# A nanobody against a Bacteroidota transposase, one design at a time

The target is a transposase from Bacteroidota, possibly a single domain of it, and the binder is a nanobody. Every structure and every outcome below is a computed prediction; none was measured in an assay.

Target sequence: MIGSNTRVCIYPKDVQRITGKTYRQARLYLNKVKDNLNKEPHQLISIEEFCGYSGLQMEHVLRCIVG

Starting nanobody, numbered sequentially along the chain rather than by an antibody scheme: DVQLVESGGGLVQAGGSLRVSCAASGRTSSVDVYGWFRQAPGKEREFVAAINAFTDVTYYADSVKGRFTISRDSAKNTVYLQMNSLKPEDTAVYYCAAGLKFNRGTVTLPEKYNYWGQGTQVTVSS

Co-folded model of the target and the binder:
Amino acid sequence: MIGSNTRVCIYPKDVQRITGKTYRQARLYLNKVKDNLNKEPHQLISIEEFCGYSGLQMEHVLRCIVG
Amino acid sequence: DVQLVESGGGLVQAGGSLRVSCAASGRTSSVDVYGWFRQAPGKEREFVAAINAFTDVTYYADSVKGRFTISRDSAKNTVYLQMNSLKPEDTAVYYCAAGLKFNRGTVTLPEKYNYWGQGTQVTVSS
């Protein structure tokens, strides 16, 4: 897409923007996602993994992150 | 530990509407998904609807799409199932369930839910 960033990972601020939750709620949710995906503490959560776990559609999430 | 208590079941005529409720208490912040399942006599427990506790994304069995609506009131820790256009085949005990891990691919599987309520009877007369 024109003007989009090529981000591959999702962070608490992104989740906050997408869902309207507080930063703390978003951070705790991503920690839960990471635990459920059996990730090590240093590993990041991809946008794809977040969409699969959360049930949100990829195109919706991408618009919120790059917009 | 999460406790779930269903209410609102009853007898209703075909074509009618009914709302069942599920009051959640305990460590509800750990819940990732709420689901409604139902079981008719002599049949296996069947998925009805689910709602992601963080995103509110909803899922429905094909047999209830367009007729049933799952929703939440997070302030009351309560999950609702609004059932419209009820049919005799909707007659069942309706169970509320809570899962600690959401997975889109397994949301319909009862064994993926960690806590269950006692059930509430819904009977739809012809």

## CDR2 and CDR3 at the target's Ser54 to Leu56

The first design made two replacements in the starting binder, Thr55 to Gly in CDR2 and Arg104 to Asn in CDR3. The side chain of Thr55 had hydrogen-bonded to the backbone of the target's Ser54 and packed against its Leu56. Arg104 had only grazed the target's Gly52 and Gly55. Incorporating both replacements was predicted to reduce affinity, so the starting binder remained the parent. The model could not place the new binder with confidence, which leaves no new contacts to read. Glycine has no side chain with which to replace threonine's hydrogen bond, and that may be part of the reason.

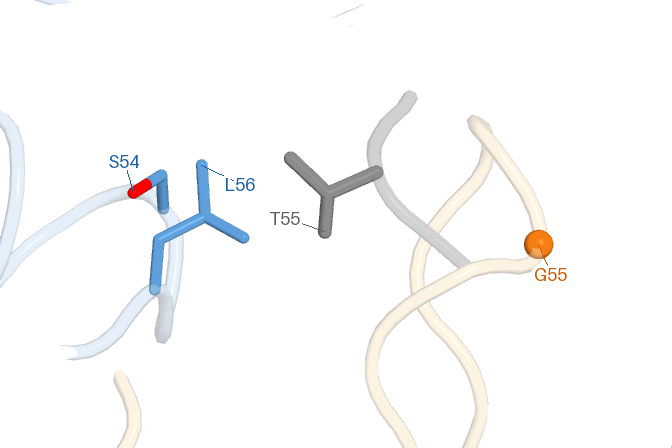
Close-up of Thr55 to Gly, laid onto the earlier design's pose, with the old side chain in gray, the new one in orange and the target's Ser54 and Leu56 in blue. Here and below, any dashes link polar atoms that lie close in one sampled model; some don't hold up in repeat predictions, and the text doesn't count them.

The next design paired Val31 to Ala in CDR1 with Leu100 to Phe in CDR3. Both old residues sat at the margin: Val31 brushed the target's Lys32, and Leu100 touched Lys32 and Tyr53 lightly. Per the model, the pair probably did not alter affinity for the target, and the parent stayed as it was. Ala31 made no lasting contact, Phe100 made slight ones with the target's Asn36 and Tyr53, and the binder's Thr55 now also packed on Ser54. Side chains that contribute little contact before or after a change would be expected to matter little.

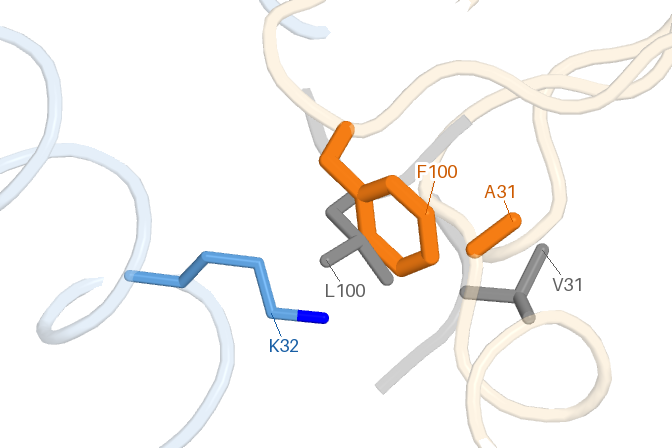
Close-up of Leu100 to Phe and Val31 to Ala, with the target's Lys32.

## CDR1 and CDR2 on the target's helices

Two conservative-looking replacements followed, Asp32 to Glu in CDR1 and Phe54 to Trp in CDR2. Asp32 had formed a salt bridge with the target's Lys32 and a hydrogen bond to its Tyr53. Phe54 had packed among the target's Val15, Thr19, Lys21, Gln25 and Tyr29, while its backbone hydrogen-bonded to Lys21. Tagged with these two changes, the binder was predicted to bind the target less readily, and the parent was kept. No reliable pose emerged. Glutamate keeps the acid and tryptophan keeps the aromaticity, so the greater size of either could be at fault; the pair does not say which.

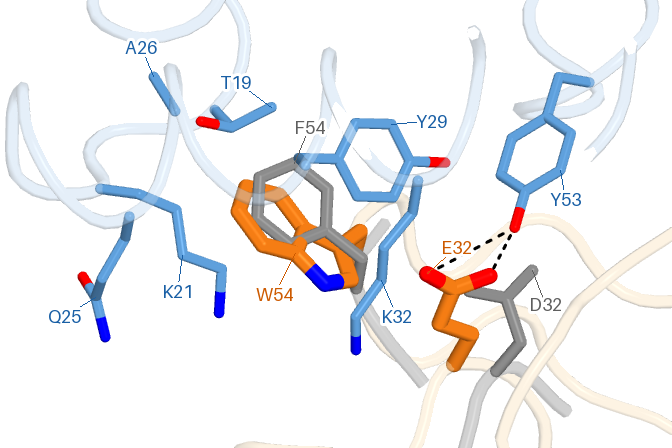
Close-up of Phe54 to Trp and Asp32 to Glu, with the target's Lys21, Tyr29, Lys32 and Tyr53 among the residues drawn.

Phe54 was then changed to Thr, together with Leu100 to Phe. The old residues were those just described: Phe54 buried among several target side chains, Leu100 lightly placed near Lys32 and Tyr53. Given both changes, the model expected binding that was diminished, and the parent did not change. Again the binder could not be placed dependably. Phe100 had made little difference when paired with Ala31, so suspicion falls on Thr54, which is small and has no aromatic ring to fill the same space.

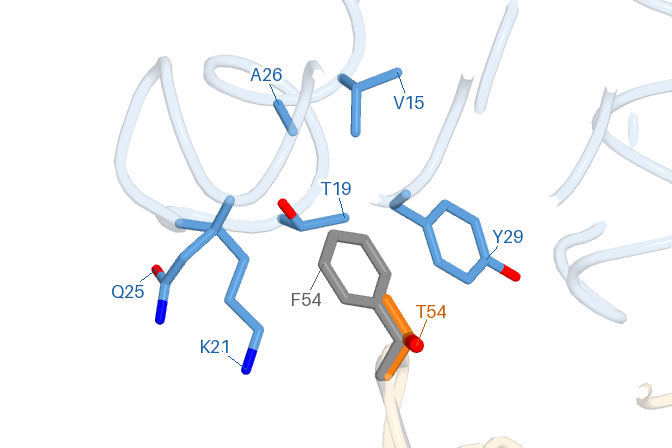
Close-up of Phe54 to Thr, laid onto the earlier design's pose, with the target's Val15, Thr19, Lys21, Gln25 and Tyr29 among the residues drawn.

## Residue 52 and CDR3

The next design combined Asn52 to Val in CDR2 with Phe102 to Tyr in CDR3. The Asn52 side chain had hydrogen-bonded to the backbone of the target's Ser54, and Phe102 had packed on Tyr53 and Ser54. Incorporating the pair was predicted to reduce affinity, leaving the parent in place. With no trustworthy pose for the new binder, the contacts do not explain the result, and neither replacement can be singled out.

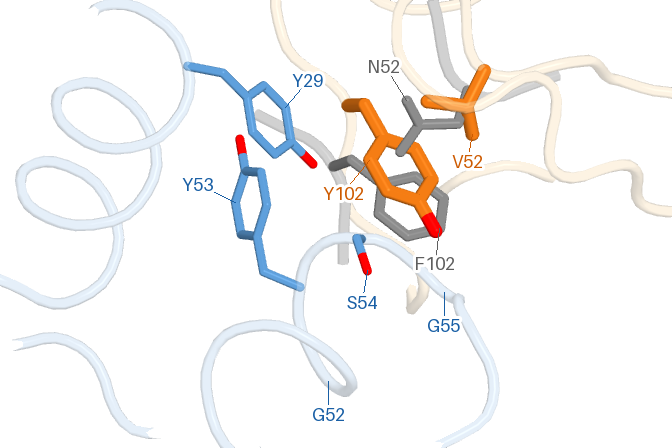
Close-up of Phe102 to Tyr and Asn52 to Val, with the target's Tyr53 and Ser54 among the residues drawn.

Position 52 changed again, this time Asn52 to Ile, alongside Asn103 to Val in CDR3. Asn52 still had its hydrogen bond to the backbone of Ser54, whereas Asn103 had no lasting contact with the target. Per the model, the two together probably boosted affinity for the target, and this design became the new parent. Ile52 only skimmed Tyr53 and Ser54, but Val103 packed on Tyr53. Elsewhere, the binder's Thr55 packed on Ser54 and Arg104 on Gly52, while Asp32 lost its hydrogen bond to Tyr53. An apolar valine beside an aromatic ring is a plausible source of the gain, though the pair was never separated.

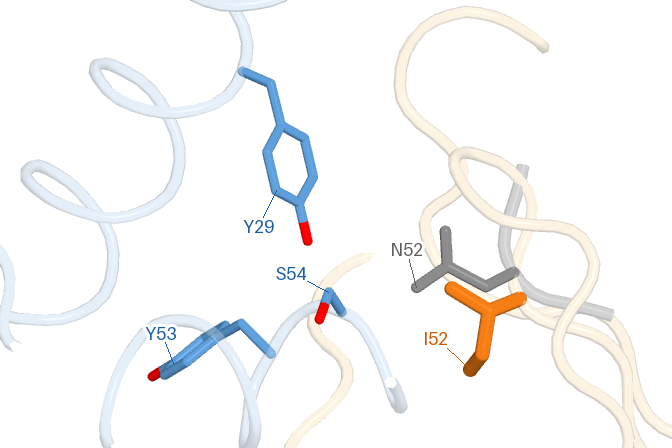
Close-up of Asn52 to Ile, with the target's Tyr29, Tyr53 and Ser54.

From this parent, Ile52 was changed to Gly and Arg104 to Ile. Ile52 had made only light contact. Arg104 had been far busier: its side chain hydrogen-bonded to the backbone of the target's Cys51 and Leu56, and its own backbone paired with that of Gly52. Tagged with both changes, the binder was predicted to bind the target less readily, and the parent stood. The model offered no settled pose. Isoleucine's side chain cannot form hydrogen bonds, which may account for some of the loss.

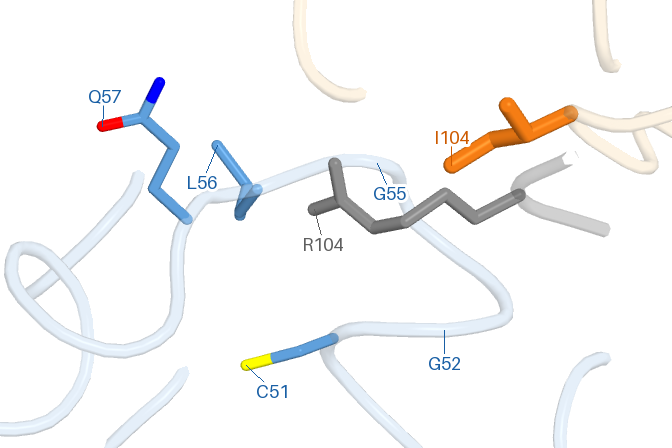
Close-up of Arg104 to Ile, with the target's Cys51, Gly52, Gly55 and Leu56 among the residues drawn.

Asp32 to Ser and Ile52 to Leu came next. In the parent, Asp32 held its salt bridge with the target's Lys32, and Ile52 lay lightly against Tyr53 and Ser54. Given these changes, the model expected binding that was essentially unaltered, and the parent was not replaced. Ser32 hydrogen-bonded to Tyr53, and Leu52 lightly touched Tyr53, Ser54 and Gly55. The binder's Val57 lost its packing on Leu56, and Val103 its packing on Tyr53. Serine carries no charge, so the salt bridge was gone; its loss seems to have been either minor or offset.

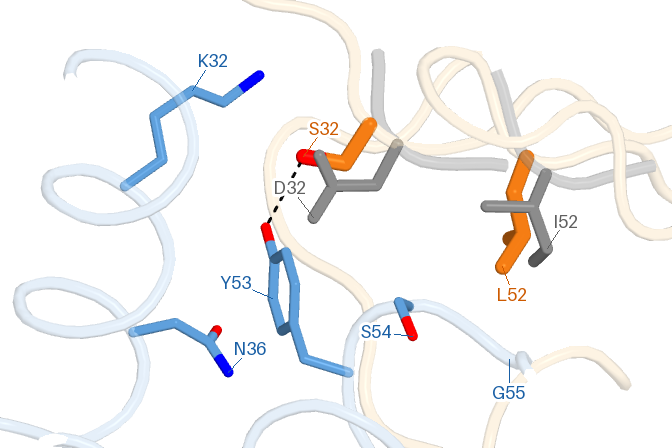
Close-up of Asp32 to Ser and Ile52 to Leu, with the target's Lys32, Tyr53, Ser54 and Gly55 among the residues drawn.

## The middle of CDR3

Two neighbors were then replaced, Lys101 to Ile and Phe102 to Leu. Lys101 had packed only on the target's Asn36, and Phe102 on its Tyr53. Incorporating the pair was predicted to boost affinity by a large margin, and the design became the parent. Ile101 now packed against Tyr29, Lys32, Val33, Asn36 and Tyr53, while Leu102 made only slight contact with Gly52 and Tyr53. Val103 also reached Gly52, and Arg104 packed on Gly55. The backbone hydrogen bond to Lys32 passed from the binder's Ser30 to Ser29, and Asp32's salt bridge and Val57's packing on Leu56 disappeared. An apolar side chain probably suits the surface around Tyr29, Val33 and Tyr53 better than a charged lysine does.

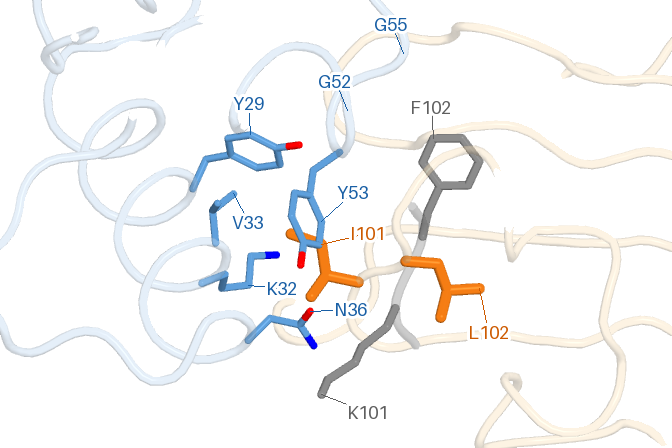
Close-up of Lys101 to Ile and Phe102 to Leu, with the target's Tyr29, Lys32, Val33, Asn36 and Tyr53 among the residues drawn.

The following design carried Leu102 to Phe and Arg104 to Tyr. Leu102 had made slight contacts. The Arg104 side chain had hydrogen-bonded to the backbone of the target's Cys51, Gly55 and Leu56, with a further backbone pairing to Gly52. Per the model, these changes probably lowered affinity for the target, and by a lot, so the parent was retained. Phe102 packed on Tyr53, and Tyr104 kept the backbone pairing but lost all the side-chain hydrogen bonds. Ile101 also lost Tyr29 and Val33. Tyrosine lacks arginine's charge and much of its hydrogen-bonding capacity, a likely contributor.

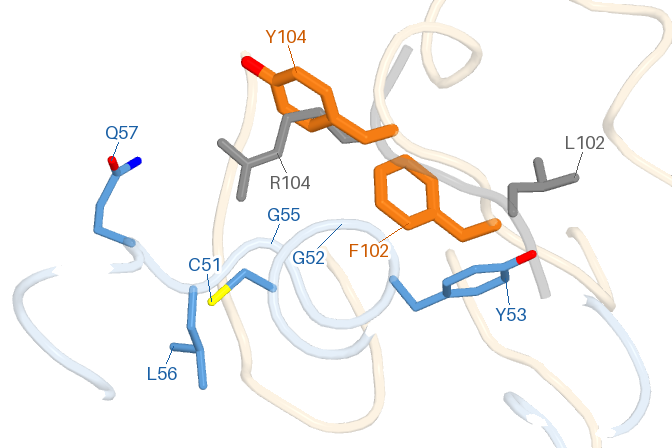
Close-up of Arg104 to Tyr and Leu102 to Phe, with the target's Cys51, Gly52, Tyr53, Gly55 and Leu56 among the residues drawn.

Next came Val57 to Thr in CDR2 with Leu102 to Ala in CDR3. Val57 had packed on the target's Gly55, and Leu102 had lightly touched Gly52 and Tyr53. Tagged with both, the binder was predicted to bind the target much less readily, and the parent held. Its position on the target could not be modelled with confidence. Threonine is more polar than valine and alanine is smaller than leucine, so a loss of apolar contact is possible, but the two effects cannot be told apart.

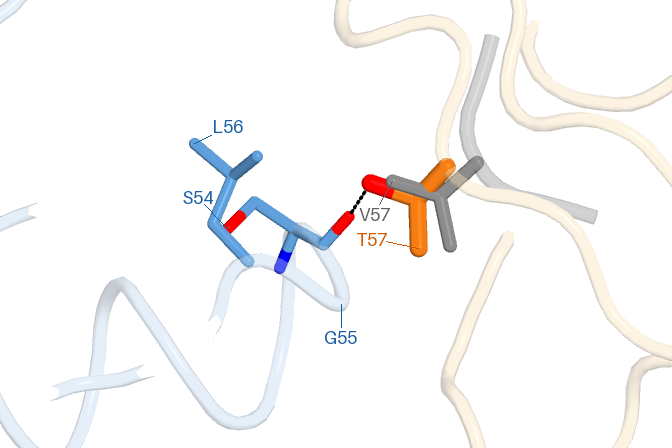
Close-up of Val57 to Thr, with the target's Ser54, Gly55 and Leu56.

## The ends of CDR3

Gly99 to Ala and Thr108 to Pro were introduced together, and neither old residue had touched the target. Given these changes, the model expected binding that was improved, and the design became the parent. Ala99 and Pro108 did not touch the target either. The only listed change was that the backbone hydrogen bond to the target's Lys32 returned from the binder's Ser29 to Ser30. The contacts do not explain the gain.

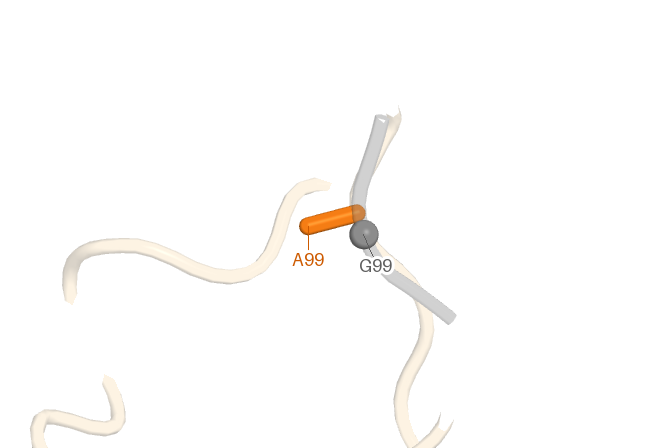
Close-up of Gly99 to Ala, with no target residue close enough to be drawn.

## Arg104 and its surroundings

Thr55 to Ile was then joined with Arg104 to Tyr. The Thr55 side chain had hydrogen-bonded to the backbone of the target's Ser54 and packed on Ser54 and Leu56; Arg104 had kept its hydrogen bonds to the backbone of Cys51, Gly55 and Leu56. Incorporating the two replacements was predicted to reduce affinity greatly, and the parent was unchanged. No dependable pose was found. Isoleucine cannot supply threonine's side-chain hydrogen bond, which may have added to the cost of removing arginine.

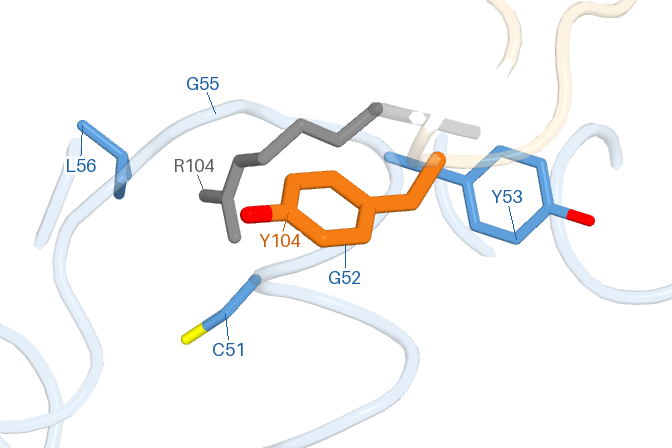
Close-up of Arg104 to Tyr, laid onto the earlier design's pose, with the target's Cys51, Gly52, Tyr53, Gly55 and Leu56.

Arg104 was next changed to Trp, along with Leu102 to Ile. The parent's contacts at both positions were as before: light ones from Leu102, several hydrogen bonds from Arg104. Per the model, the pair probably lowered affinity for the target, again by a large margin, and the parent stayed. Ile102 touched the same residues as leucine had. Trp104 kept the backbone pairing with Gly52 and packed on Gly55, but the side-chain hydrogen bonds vanished, as did Val103's packing on Gly52. The loss of arginine's charge and hydrogen bonds is the likelier cause, though not an isolated one.

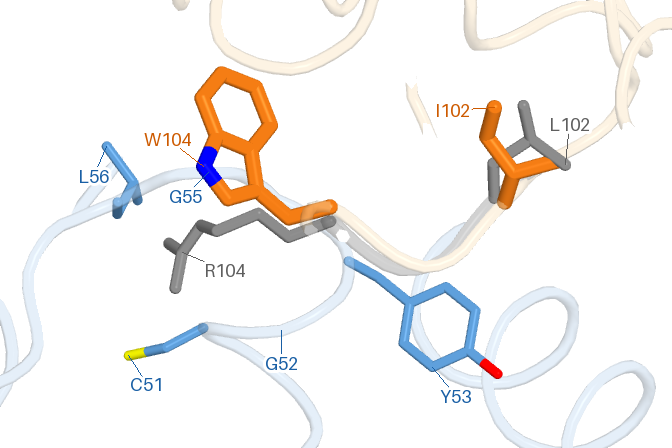
Close-up of Arg104 to Trp and Leu102 to Ile, with the target's Cys51, Gly52, Tyr53, Gly55 and Leu56.

## CDR3 and CDR2 against the helices

Ile101 to Lys and Val103 to Asn restored the starting residues at both positions. Ile101 had packed on the target's Tyr29, Lys32, Val33, Asn36 and Tyr53, and Val103 on Gly52 and Tyr53. Tagged with this pair, the binder was predicted to bind the target much less readily, and the parent remained. Lys101 packed only on Asn36, and Asn103 made no lasting contact. Asp32 regained contact with Tyr53 and Val57 with Leu56, but Arg104 lost its hydrogen bonds to Cys51 and Gly52. Polar side chains probably make poor substitutes for apolar ones here.

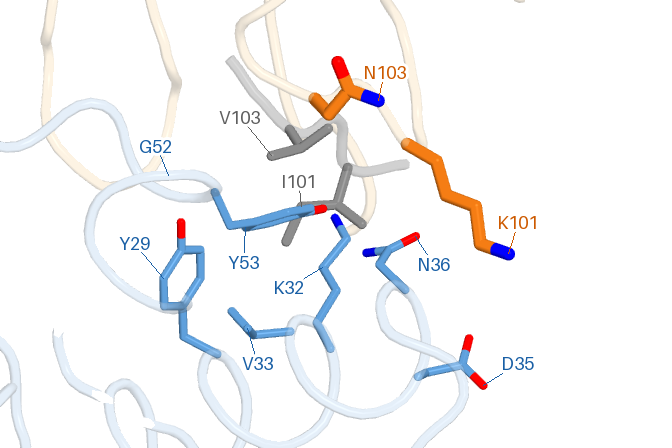
Close-up of Ile101 to Lys and Val103 to Asn, with the target's Tyr29, Lys32, Val33, Asn36, Gly52 and Tyr53 among the residues drawn.

Phe54 to Met and Ile101 to Leu swapped apolar residues for apolar ones. Phe54 had packed on the target's Val15, Lys21 and Tyr29, with its backbone hydrogen-bonded to Lys21, and Ile101 had its five packing partners. Given these changes, the model expected binding that was greatly diminished, so the parent was kept. Met54 packed on Thr19, Lys21 and Tyr29 without the backbone hydrogen bond, and Leu101 packed only on Lys32. The binder's Arg72 came close to Lys21, which carries the same charge. Leu100 gained a backbone hydrogen bond to Lys32, while Val103 lost Gly52 and Arg104 its hydrogen bond to Cys51. Since polarity barely changed, side-chain shape, including the missing aromatic ring, is the likelier issue.

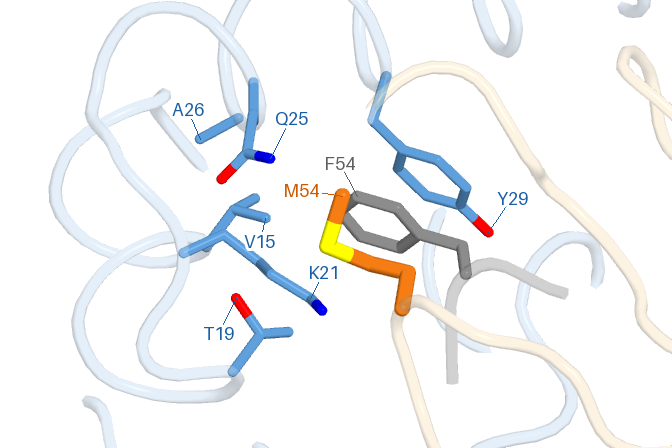
Close-up of Phe54 to Met, with the target's Val15, Thr19, Lys21 and Tyr29 among the residues drawn.

Phe54 to Tyr and Arg104 to Lys each preserved a key property, the aromatic ring in one case and the positive charge in the other. The parent residues had made the contacts already described, Phe54 with Val15, Lys21 and Tyr29, and Arg104 with the backbone from Cys51 to Leu56. Incorporating both was predicted to reduce affinity greatly, and the parent stood. The model gave no firm pose. Tyrosine adds a polar hydroxyl and lysine offers fewer hydrogen bonds than arginine; either might matter.

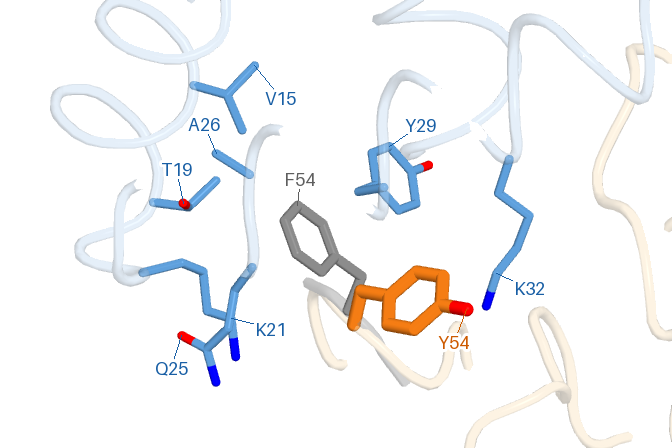
Close-up of Phe54 to Tyr, laid onto the earlier design's pose, with the target's Val15, Lys21 and Tyr29 among the residues drawn.

## The overall best design

The best design was therefore the parent that carried Ile52, Ala99, Ile101, Leu102, Val103 and Pro108. It was predicted to bind far better than the starting nanobody.

Final nanobody sequence: DVQLVESGGGLVQAGGSLRVSCAASGRTSSVDVYGWFRQAPGKEREFVAAIIAFTDVTYYADSVKGRFTISRDSAKNTVYLQMNSLKPEDTAVYYCAAALILVRGTVPLPEKYNYWGQGTQVTVSS

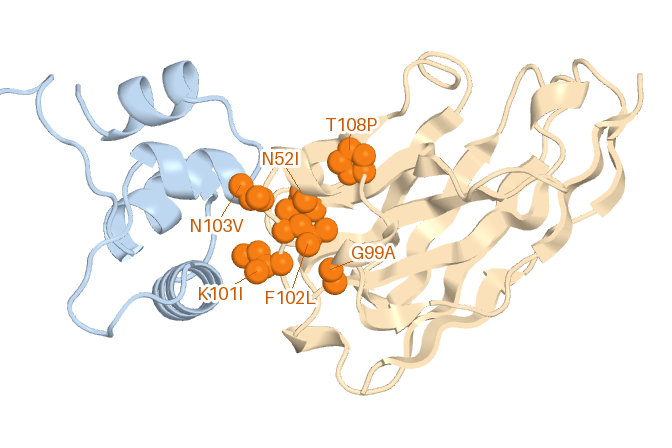
The whole final complex, with the target in pale blue, the binder in pale orange and the side chains that differ from the start as orange spheres.

## What this target wants from a binder

The predictions favor an apolar center flanked by precise hydrogen bonding. At position 101, isoleucine fits the target's Tyr29, Val33 and Tyr53; lysine and even leucine came with large predicted losses. Valine at 103 adds apolar contact with Gly52 and Tyr53, and asparagine there looks weaker, although 103 always changed with a partner.

Position 54 calls for phenylalanine against Val15, Lys21 and Tyr29. Tryptophan, threonine, methionine and tyrosine all accompanied predicted losses, so neither an aromatic ring nor an apolar character seems sufficient alone. Position 104 calls for arginine, whose side chain hydrogen-bonds to the backbone of Cys51, Gly55 and Leu56. In the later parents, isoleucine, tyrosine, tryptophan and lysine all came with losses. Threonine at 55 is favored for its hydrogen bond to the backbone of Ser54, with glycine and isoleucine both best avoided.

Other lessons are softer. Position 52 appears to accept isoleucine or leucine, and the salt bridge from Asp32 seems dispensable. Leucine at 102 and valine at 57 are sensible to keep, but their effects were never isolated. The changes at 99 and 108 are a reminder that a predicted gain can come from residues that never touch the target, for reasons the contacts do not reveal.